Mutational review of a minibinder against a DUF86 domain-containing protein

The target, a DUF86 domain-containing protein: MKRSIDLFISDILENVVLIEESTSKIKKEGLSSDRDLRDATVRRLEIIGEAVKNIPDSFRKLYPNVSWRKIAGFRDIVIHAYFRIDTDIIWNVIKEDIPDLKRKILKIKQDLEK

The starting 68-residue minibinder: MTPQQRRDVERAATAVVEKVEADEDEDESEEEREREIAALFAELDRLLEAAGGGDFEIFRFFLSYVNQ

Computed backbone of the complex, before any changes:
């Protein structure tokens, strides 16, 4: 078991859970009206993408159902284009991509704990 | 934004997205990759500025591209 991969998988899971916990009881308008929550969510997406970039391609290939390239791309887009990202797009990522990623990361974490 | 300006912007945005999605090249250092990505974003920004500022949303463009 690779200890550094374990840490990156845990970082992904932690940040996915934080996004879900902080946004589970709001509507999109709640994200629009709360700058601190929006900024925190975007930072968590960046952390998730950075963690994915640190996972070796050989490991990623064991889990081809994960959209590794899309998730890694969140980091690059956030860093270079934050001021061009609107709330509607952040909301769609939260509602469409995050639950799917969480389910898949939980499976990976379970596999690593064997 | 004129039709030509839009075509130029979309070409630059495609270059950004393709570099961001590219498999990492073992001969390319992380520093080299970050410099190239930054340069591609800088070119996109120059084209948007010349076109009068942006109604172009790069994150939406990226998500549309990767979901093909």
């Amino acid at each position: 078991m690779k200890r550094s991969i374990d840490l990156f998988i845990s970082d992904i899971l932690e940040n996915v859970v934080l996004i879900e916990e902080s946004t589970s009881k709001i509507k999109k308008e709640g994200l629009s009206s709360d700058r601190d929550l929006r900024d925190a969510t975007v930072r968590r997406l960046e952390i998730i993408g950075e963690a994915v970039k640190n996972i070796p391609d050989s490991f990623r290939k064991l889990y081809p159902n994960v959209s590794w390239r899309k998730i890694a791309g969140f980091r690059d887009i956030v860093i270079h284009a934050y001021f061009r990202i609107d709330t509607d797009i952040i909301w769609n990522v939260i509602k469409e991509d995050i639950p799917d990623l969480k389910r898949k990361i939980l499976k990976i974490k379970q596999d690593l704990e064997k | 934004m004129t039709p030509q300006q839009r075509r130029d912007v979309e070409r630059a945005a495609t270059a950004v997205v393709e570099k961001v999605e590219a498999d990492e090249d073992e001969d390319e250092s992380e520093e080299e990759r970050e410099r190239e990505i930054a340069a591609l974003f800088a070119e996109l920004d120059r084209l948007l500025e010349a076109a009068g500022g942006g109604d172009f949303e790069i994150f939406r463009f990226f998500l549309s591209y990767v979901n093909q």

The site is mostly helical. Target Gly73, Phe74, Ile77, Ile85 and Ile89 form a nonpolar patch, bordered by Arg69, Lys70, Arg75, Asp76, His80, Arg84 and Asp86. The binder covers the patch with Phe59 and Phe62 from helix 3, Val20 from helix 1 and Phe41 from helix 2. All structures and binding effects described here come from computation, and none has been measured. Every mutation is in the binder, and each variant is compared with the parent sequence, the best design up to that point.

Glu57 to Gln improves predicted affinity. The loop glutamate sits near target Asp86, a like charge, whereas glutamine hydrogen bonds to that residue's backbone. Trading repulsion for a polar contact probably explains the gain, and Gln57 is carried forward.

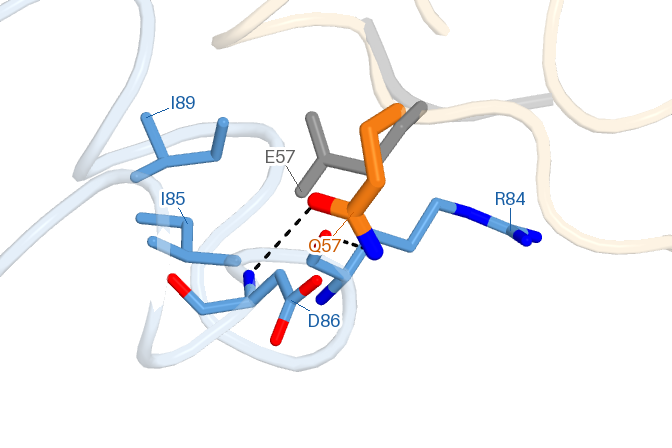
Glu57 to Gln, with the old side chain in gray, the new one in orange, and target Arg84, Ile85, Asp86 and Ile89 in blue. Only one of the repeated predictions is pictured each time, with dashes for its possible hydrogen bonds; only those that persist from model to model count as bonds in the text.

With Phe62 to Tyr and Leu63 to Phe, the interface is predicted to bind far worse. In the parent sequence, Phe62 lies across target Lys70, Gly73 and Ile77, and Leu63 rests against Lys70. The variant cannot be placed reliably on the target, so there are no new contacts to explain the loss.

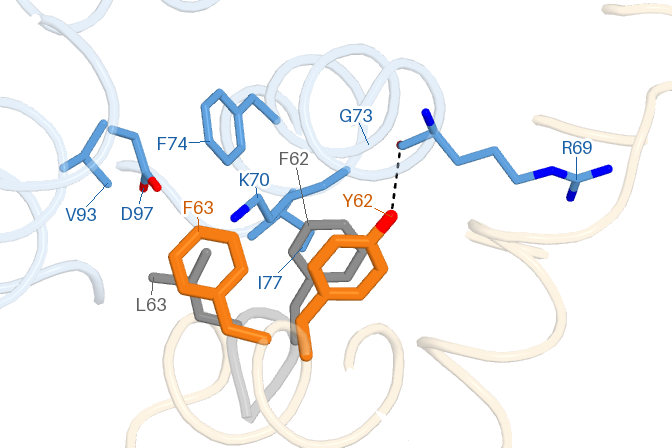
Phe62 to Tyr and Leu63 to Phe, near target Lys70, Gly73, Phe74 and Ile77.

Computed binding after Ile58 to Leu and Val66 to Gln is much weaker. Ile58 only grazes target Ile77 and Ala81, while Val66 leans on target Lys70. No dependable complex emerges, and the effect of reshaping one side chain cannot be separated from that of making the other polar.

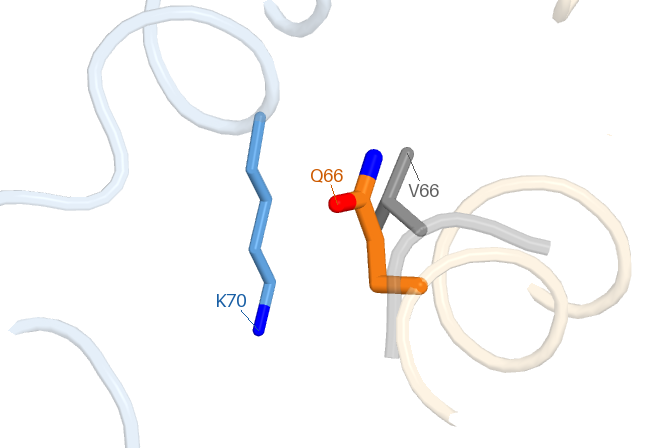
Val66 to Gln, beside target Lys70.

With Phe62 to Tyr alone, modelled engagement of the target wanes sharply, and the binding geometry becomes uncertain. The only addition is a hydroxyl on the ring that covers target Gly73 and Ile77. Burying such a group is costly without a hydrogen-bond partner, which it may fail to find in this sequence.

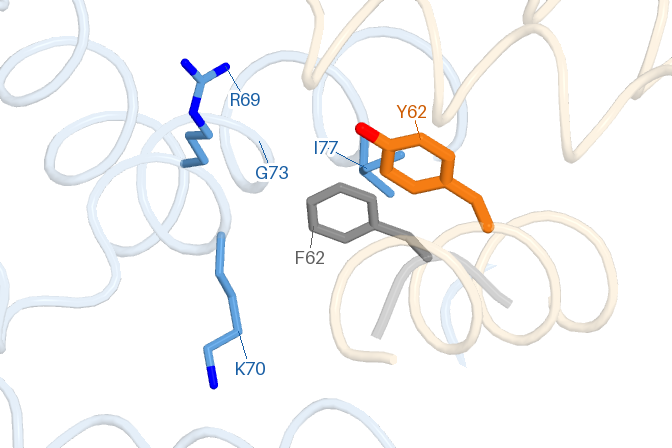
Phe62 to Tyr, overlaid on the parent's pose, with target Arg69, Lys70, Gly73 and Ile77.

The predicted effect of Glu21 to Leu, Phe62 to Tyr and Leu63 to Phe together is positive, and this variant becomes the parent sequence. Glu21 lies against target Arg69 and makes a backbone hydrogen bond with it, whereas Leu21 only brushes it. Tyr62 hydrogen bonds to the backbone of target Lys70 and Phe74, and Phe63 reaches target Phe74, Ile89 and Val93. Binder Phe59 also gains target Val78 and Ala81, and binder Val20 gains target Ile77.

Leu21 is the sole difference from the earlier variant with the same aromatic pair, so it is what makes that pair acceptable. Loosening the hold on target Arg69 may let the binder settle where the tyrosine hydroxyl has partners. Whether Leu21 helps alone is untested.

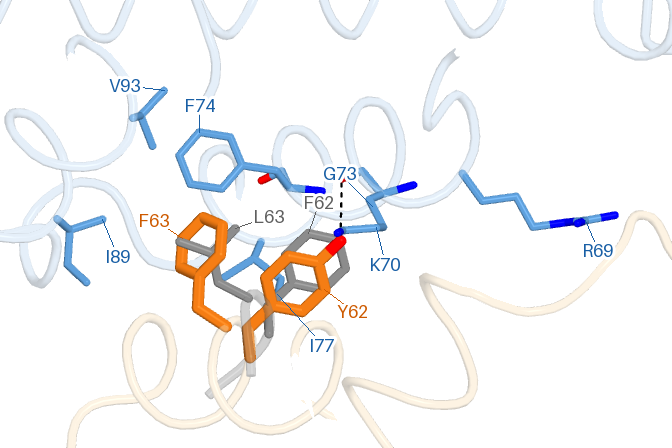
Phe62 to Tyr and Leu63 to Phe, among target Lys70, Gly73, Phe74, Ile77, Ile89 and Val93.

Val20 to Ile, Phe41 to Trp and Gln57 to Asp lower affinity in silico. Ile20 loses valine's contact with target Ile77, while Trp41 keeps phenylalanine's partners. Gln57, now hydrogen bonded to the backbone of target Arg84, gives way to a negative charge near target Asp86. Renewed repulsion is a plausible contributor, though it is not isolated here.

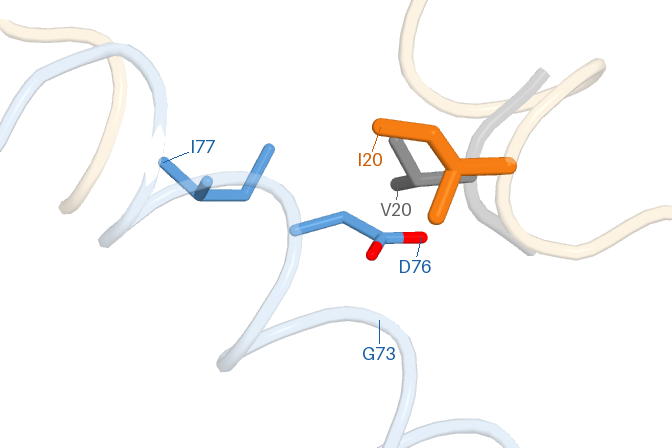
Val20 to Ile, facing target Gly73, Asp76 and Ile77.

The variant with Val20 to Thr and Asn67 to Trp is expected to bind far worse. It puts a hydroxyl where valine meets target Gly73, Asp76 and Ile77, and a bulky ring where asparagine skims target Lys70. Either could be disruptive, but the modelled complex is too uncertain to say.

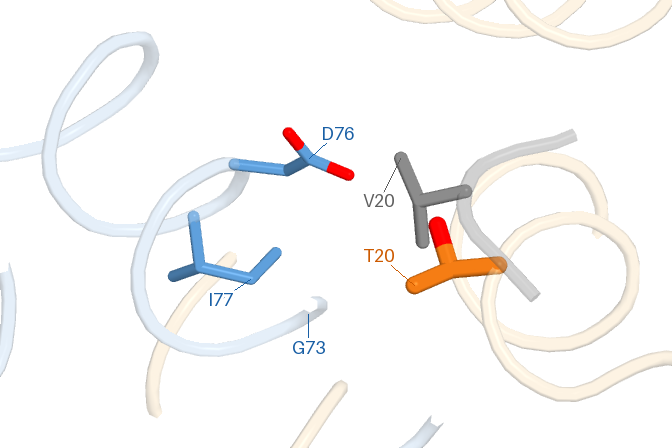
Val20 to Thr, with target Gly73, Asp76 and Ile77.

After Ile58 to Glu, Val66 to Trp and Asn67 to Tyr, predicted binding is much weaker. No credible binding arrangement is found. Possible causes are a charge in place of the nonpolar contact with target Ile77 and crowding by large rings around target Lys70.

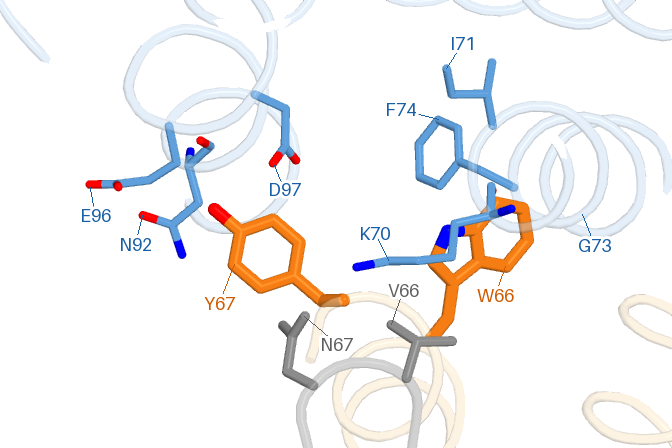
Val66 to Trp and Asn67 to Tyr, overlaid on the parent's pose, near target Lys70, Ile71, Phe74, Glu96 and Asp97.

With Glu34 to Arg and Ala38 to Leu, computed engagement wanes. Arg34 removes a like charge near target Asp76, and Leu38 meets target His80 more fully than alanine does, so the local contacts do not explain the decline. It may reflect the loss, elsewhere, of the hydrogen bond from binder Gln57 to target Arg84.

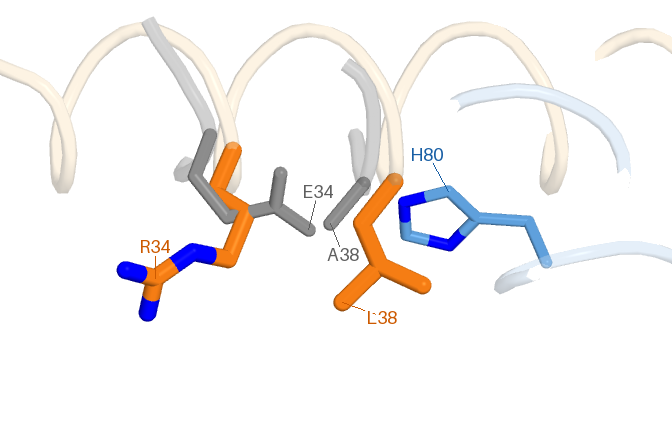
Glu34 to Arg and Ala38 to Leu, beside target His80.

Gln57 to Asn with Asn67 to Asp has a positive effect on predicted binding, and both enter the parent sequence. The shorter Asn57 keeps the hydrogen bond to the backbone of target Arg84, and Asp67 turns a glancing contact with target Lys70 into a salt bridge. That bridge is a likely contributor, although neither mutation is tried alone. Elsewhere, binder Leu21 settles against target Arg69, and binder Arg60 loses a salt bridge to target Asp88.

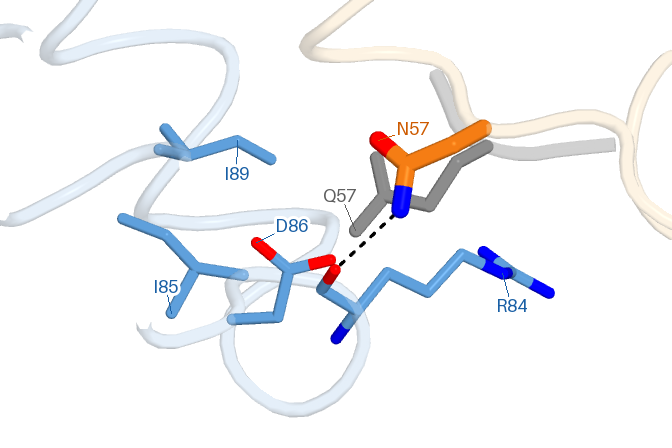
Gln57 to Asn, near target Arg84, Ile85, Asp86 and Ile89.

Leu21 to Val, Arg60 to Phe and Asp67 to Gly cause a steep decline in modelled affinity. The salt bridges from binder Arg60 to target Asp86 and from binder Asp67 to target Lys70 disappear, and Val21 scarcely reaches target Arg69. Phe60 does rest on target Ile89, but this apparently cannot make up for the losses.

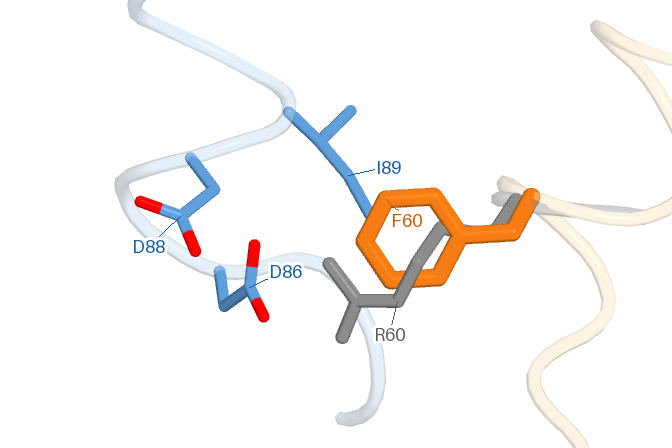
Binder Arg60 to Phe, with target Asp86, Asp88 and Ile89.

With Glu24 to Lys and Ile58 to Val, the interface is predicted to bind about as well as before, and the parent sequence is kept. Lys24 gives up a salt bridge to the target's own Arg60, and Val58 retains only light contact with target Ile77. Neither that bridge nor the full length of isoleucine seems essential.

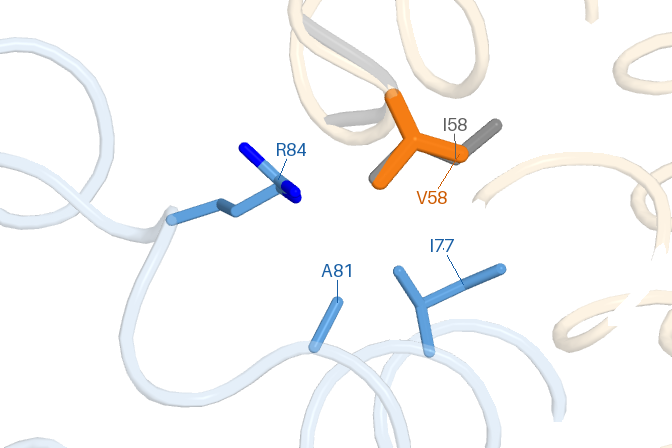
Ile58 to Val, near target Ile77, Ala81 and Arg84.

Computed binding after Phe59 to Ile is weaker. Isoleucine still meets target Ile77, Ala81, Arg84, Ile85 and Ile89 but no longer reaches Phe74 or Val78, and binder Ile58 loses its contact with target Ile77. This single mutation suggests that the pocket needs the ring's size and shape as well as its hydrophobicity.

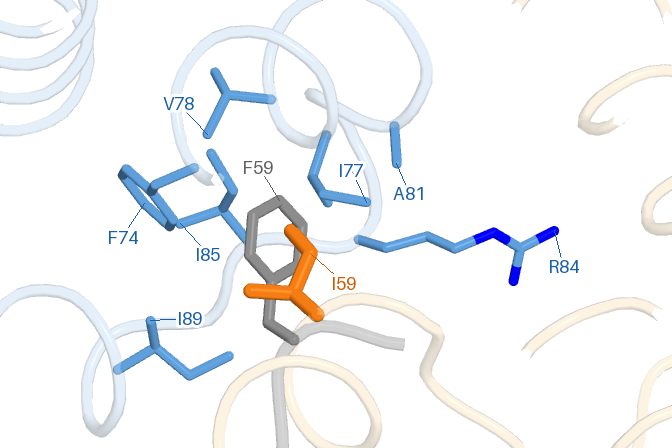
Phe59 to Ile, among target Phe74, Ile77, Val78, Ala81, Ile85 and Ile89.

With Glu24 to Asp and Phe41 to Trp, predicted engagement falls sharply. Asp24 preserves the bridge to target Arg60 and Trp41 adds contact with target Ala81, but binder Glu34 loses its bridge to target Arg75. The larger ring may displace helix 2. Both variants carrying Trp41 lose ground, though each has other mutations too.

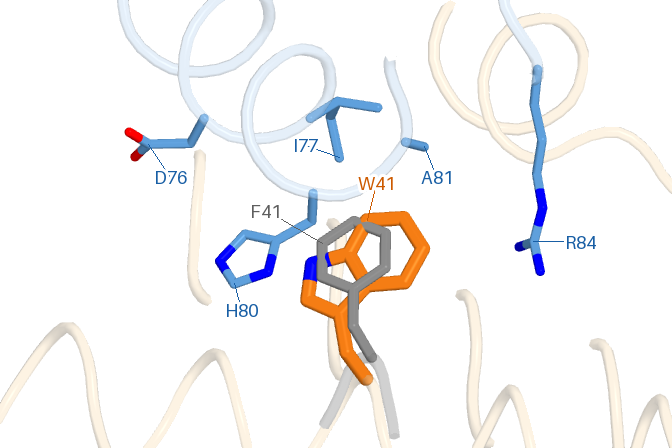
Phe41 to Trp, facing target Ile77, His80 and Ala81.

The modelled effect of Phe41 to Tyr, Leu48 to Pro and Ile58 to Gln is strongly negative. With no trustworthy complex to inspect, the reasons are conjecture: proline may break helix 2, and the other mutations bring polar groups to positions that cover target Ile77.

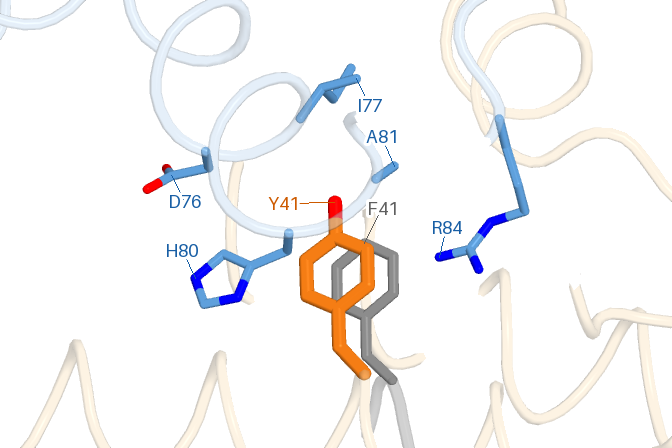
Phe41 to Tyr, with target Asp76, Ile77, His80 and Ala81.

Ala38 to Val, Phe59 to Tyr and Phe63 to Tyr reduce affinity in silico. Val38, like alanine, hardly meets target His80. Tyr59 hydrogen bonds to the backbone of target Ala81 but loses Ile89, while Tyr63 exchanges target Val93 for Ile89. The bridge from binder Glu34 to target Arg75 is also lost. Hydroxyls may suit this nonpolar patch poorly, but no single mutation can be blamed.

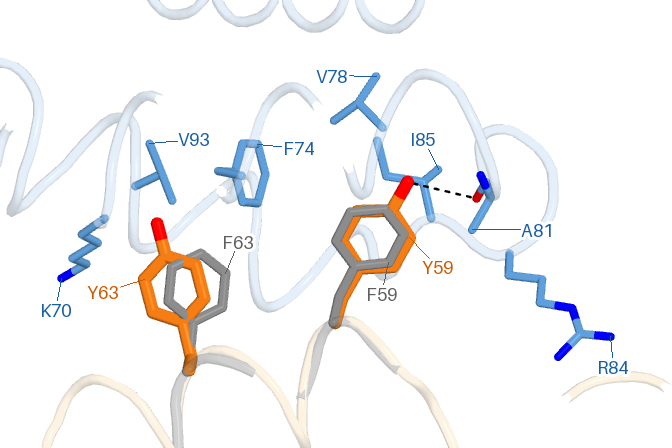
Phe59 to Tyr and Phe63 to Tyr, near target Lys70, Phe74, Val78, Ala81 and Val93.

The variant with Ile37 to Asn and Leu48 to Glu is expected to bind much like the parent sequence and is not carried forward. Asn37 keeps the contact with target His80, Glu48 forms a salt bridge with target Arg84, and binder Glu24 gains one with target Lys53. The added bridges bring no evident benefit, perhaps because water competes for these charges.

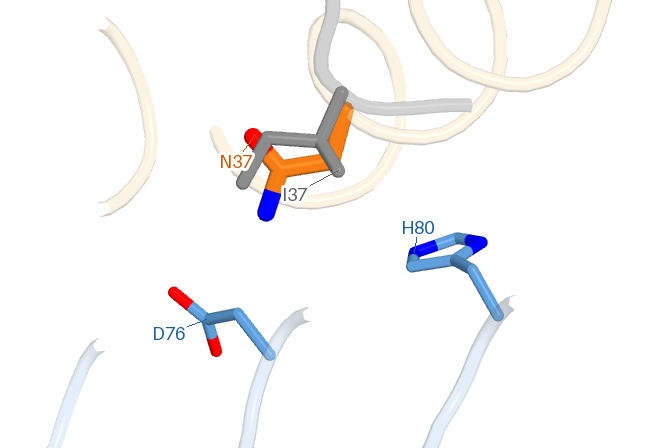
Ile37 to Asn, beside target Asp76 and His80.

The best design overall carries Glu21 to Leu, Glu57 to Asn, Phe62 to Tyr, Leu63 to Phe and Asn67 to Asp. It is predicted to bind far better than the starting design, with a confidently modelled interface.

Its sequence: MTPQQRRDVERAATAVVEKVLADEDEDESEEEREREIAALFAELDRLLEAAGGGDFNIFRFYFSYVDQ

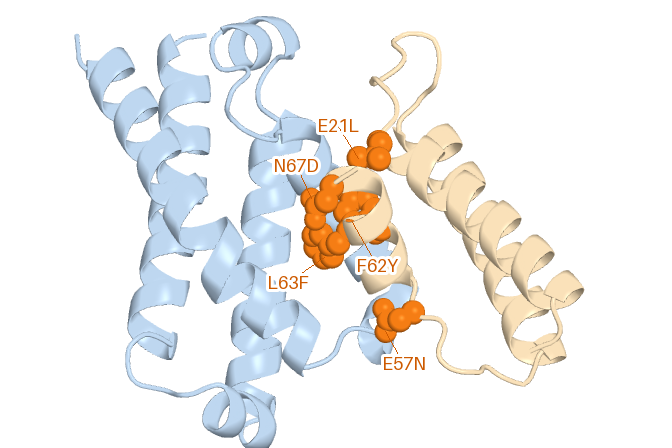
The final complex, with the target in pale blue, the binder in pale orange and the side chains that differ from the start as orange spheres.

The predictions favor an aromatic face on binder helix 3, laid over target Phe74 and Ile77. Phe59 fills the nonpolar pocket, Phe63 extends to target Val93, and Tyr62 hydrogen bonds to the target backbone. Tyr62 and Phe63 are favored only alongside Leu21, so those three are best kept together. Around them, binder Val20, Phe41, Ile58 and Val66 supply nonpolar support, with valine apparently tolerated at position 58.

At the rim, the predictions favor a neutral amide at binder position 57 and salt bridges from binder Asp67, Arg60 and Glu34 to target Lys70, Asp86 and Arg75, respectively. Bridges from binder positions 24 and 48 seem to matter little. The clearest things to avoid are an acid at position 57, a smaller aliphatic residue at 59 and Tyr62 on its own. Combined mutations also argue, less firmly, against tryptophan at 41, bulky rings at 66 and 67, proline in helix 2 and polar replacements for the supporting residues around target Ile77.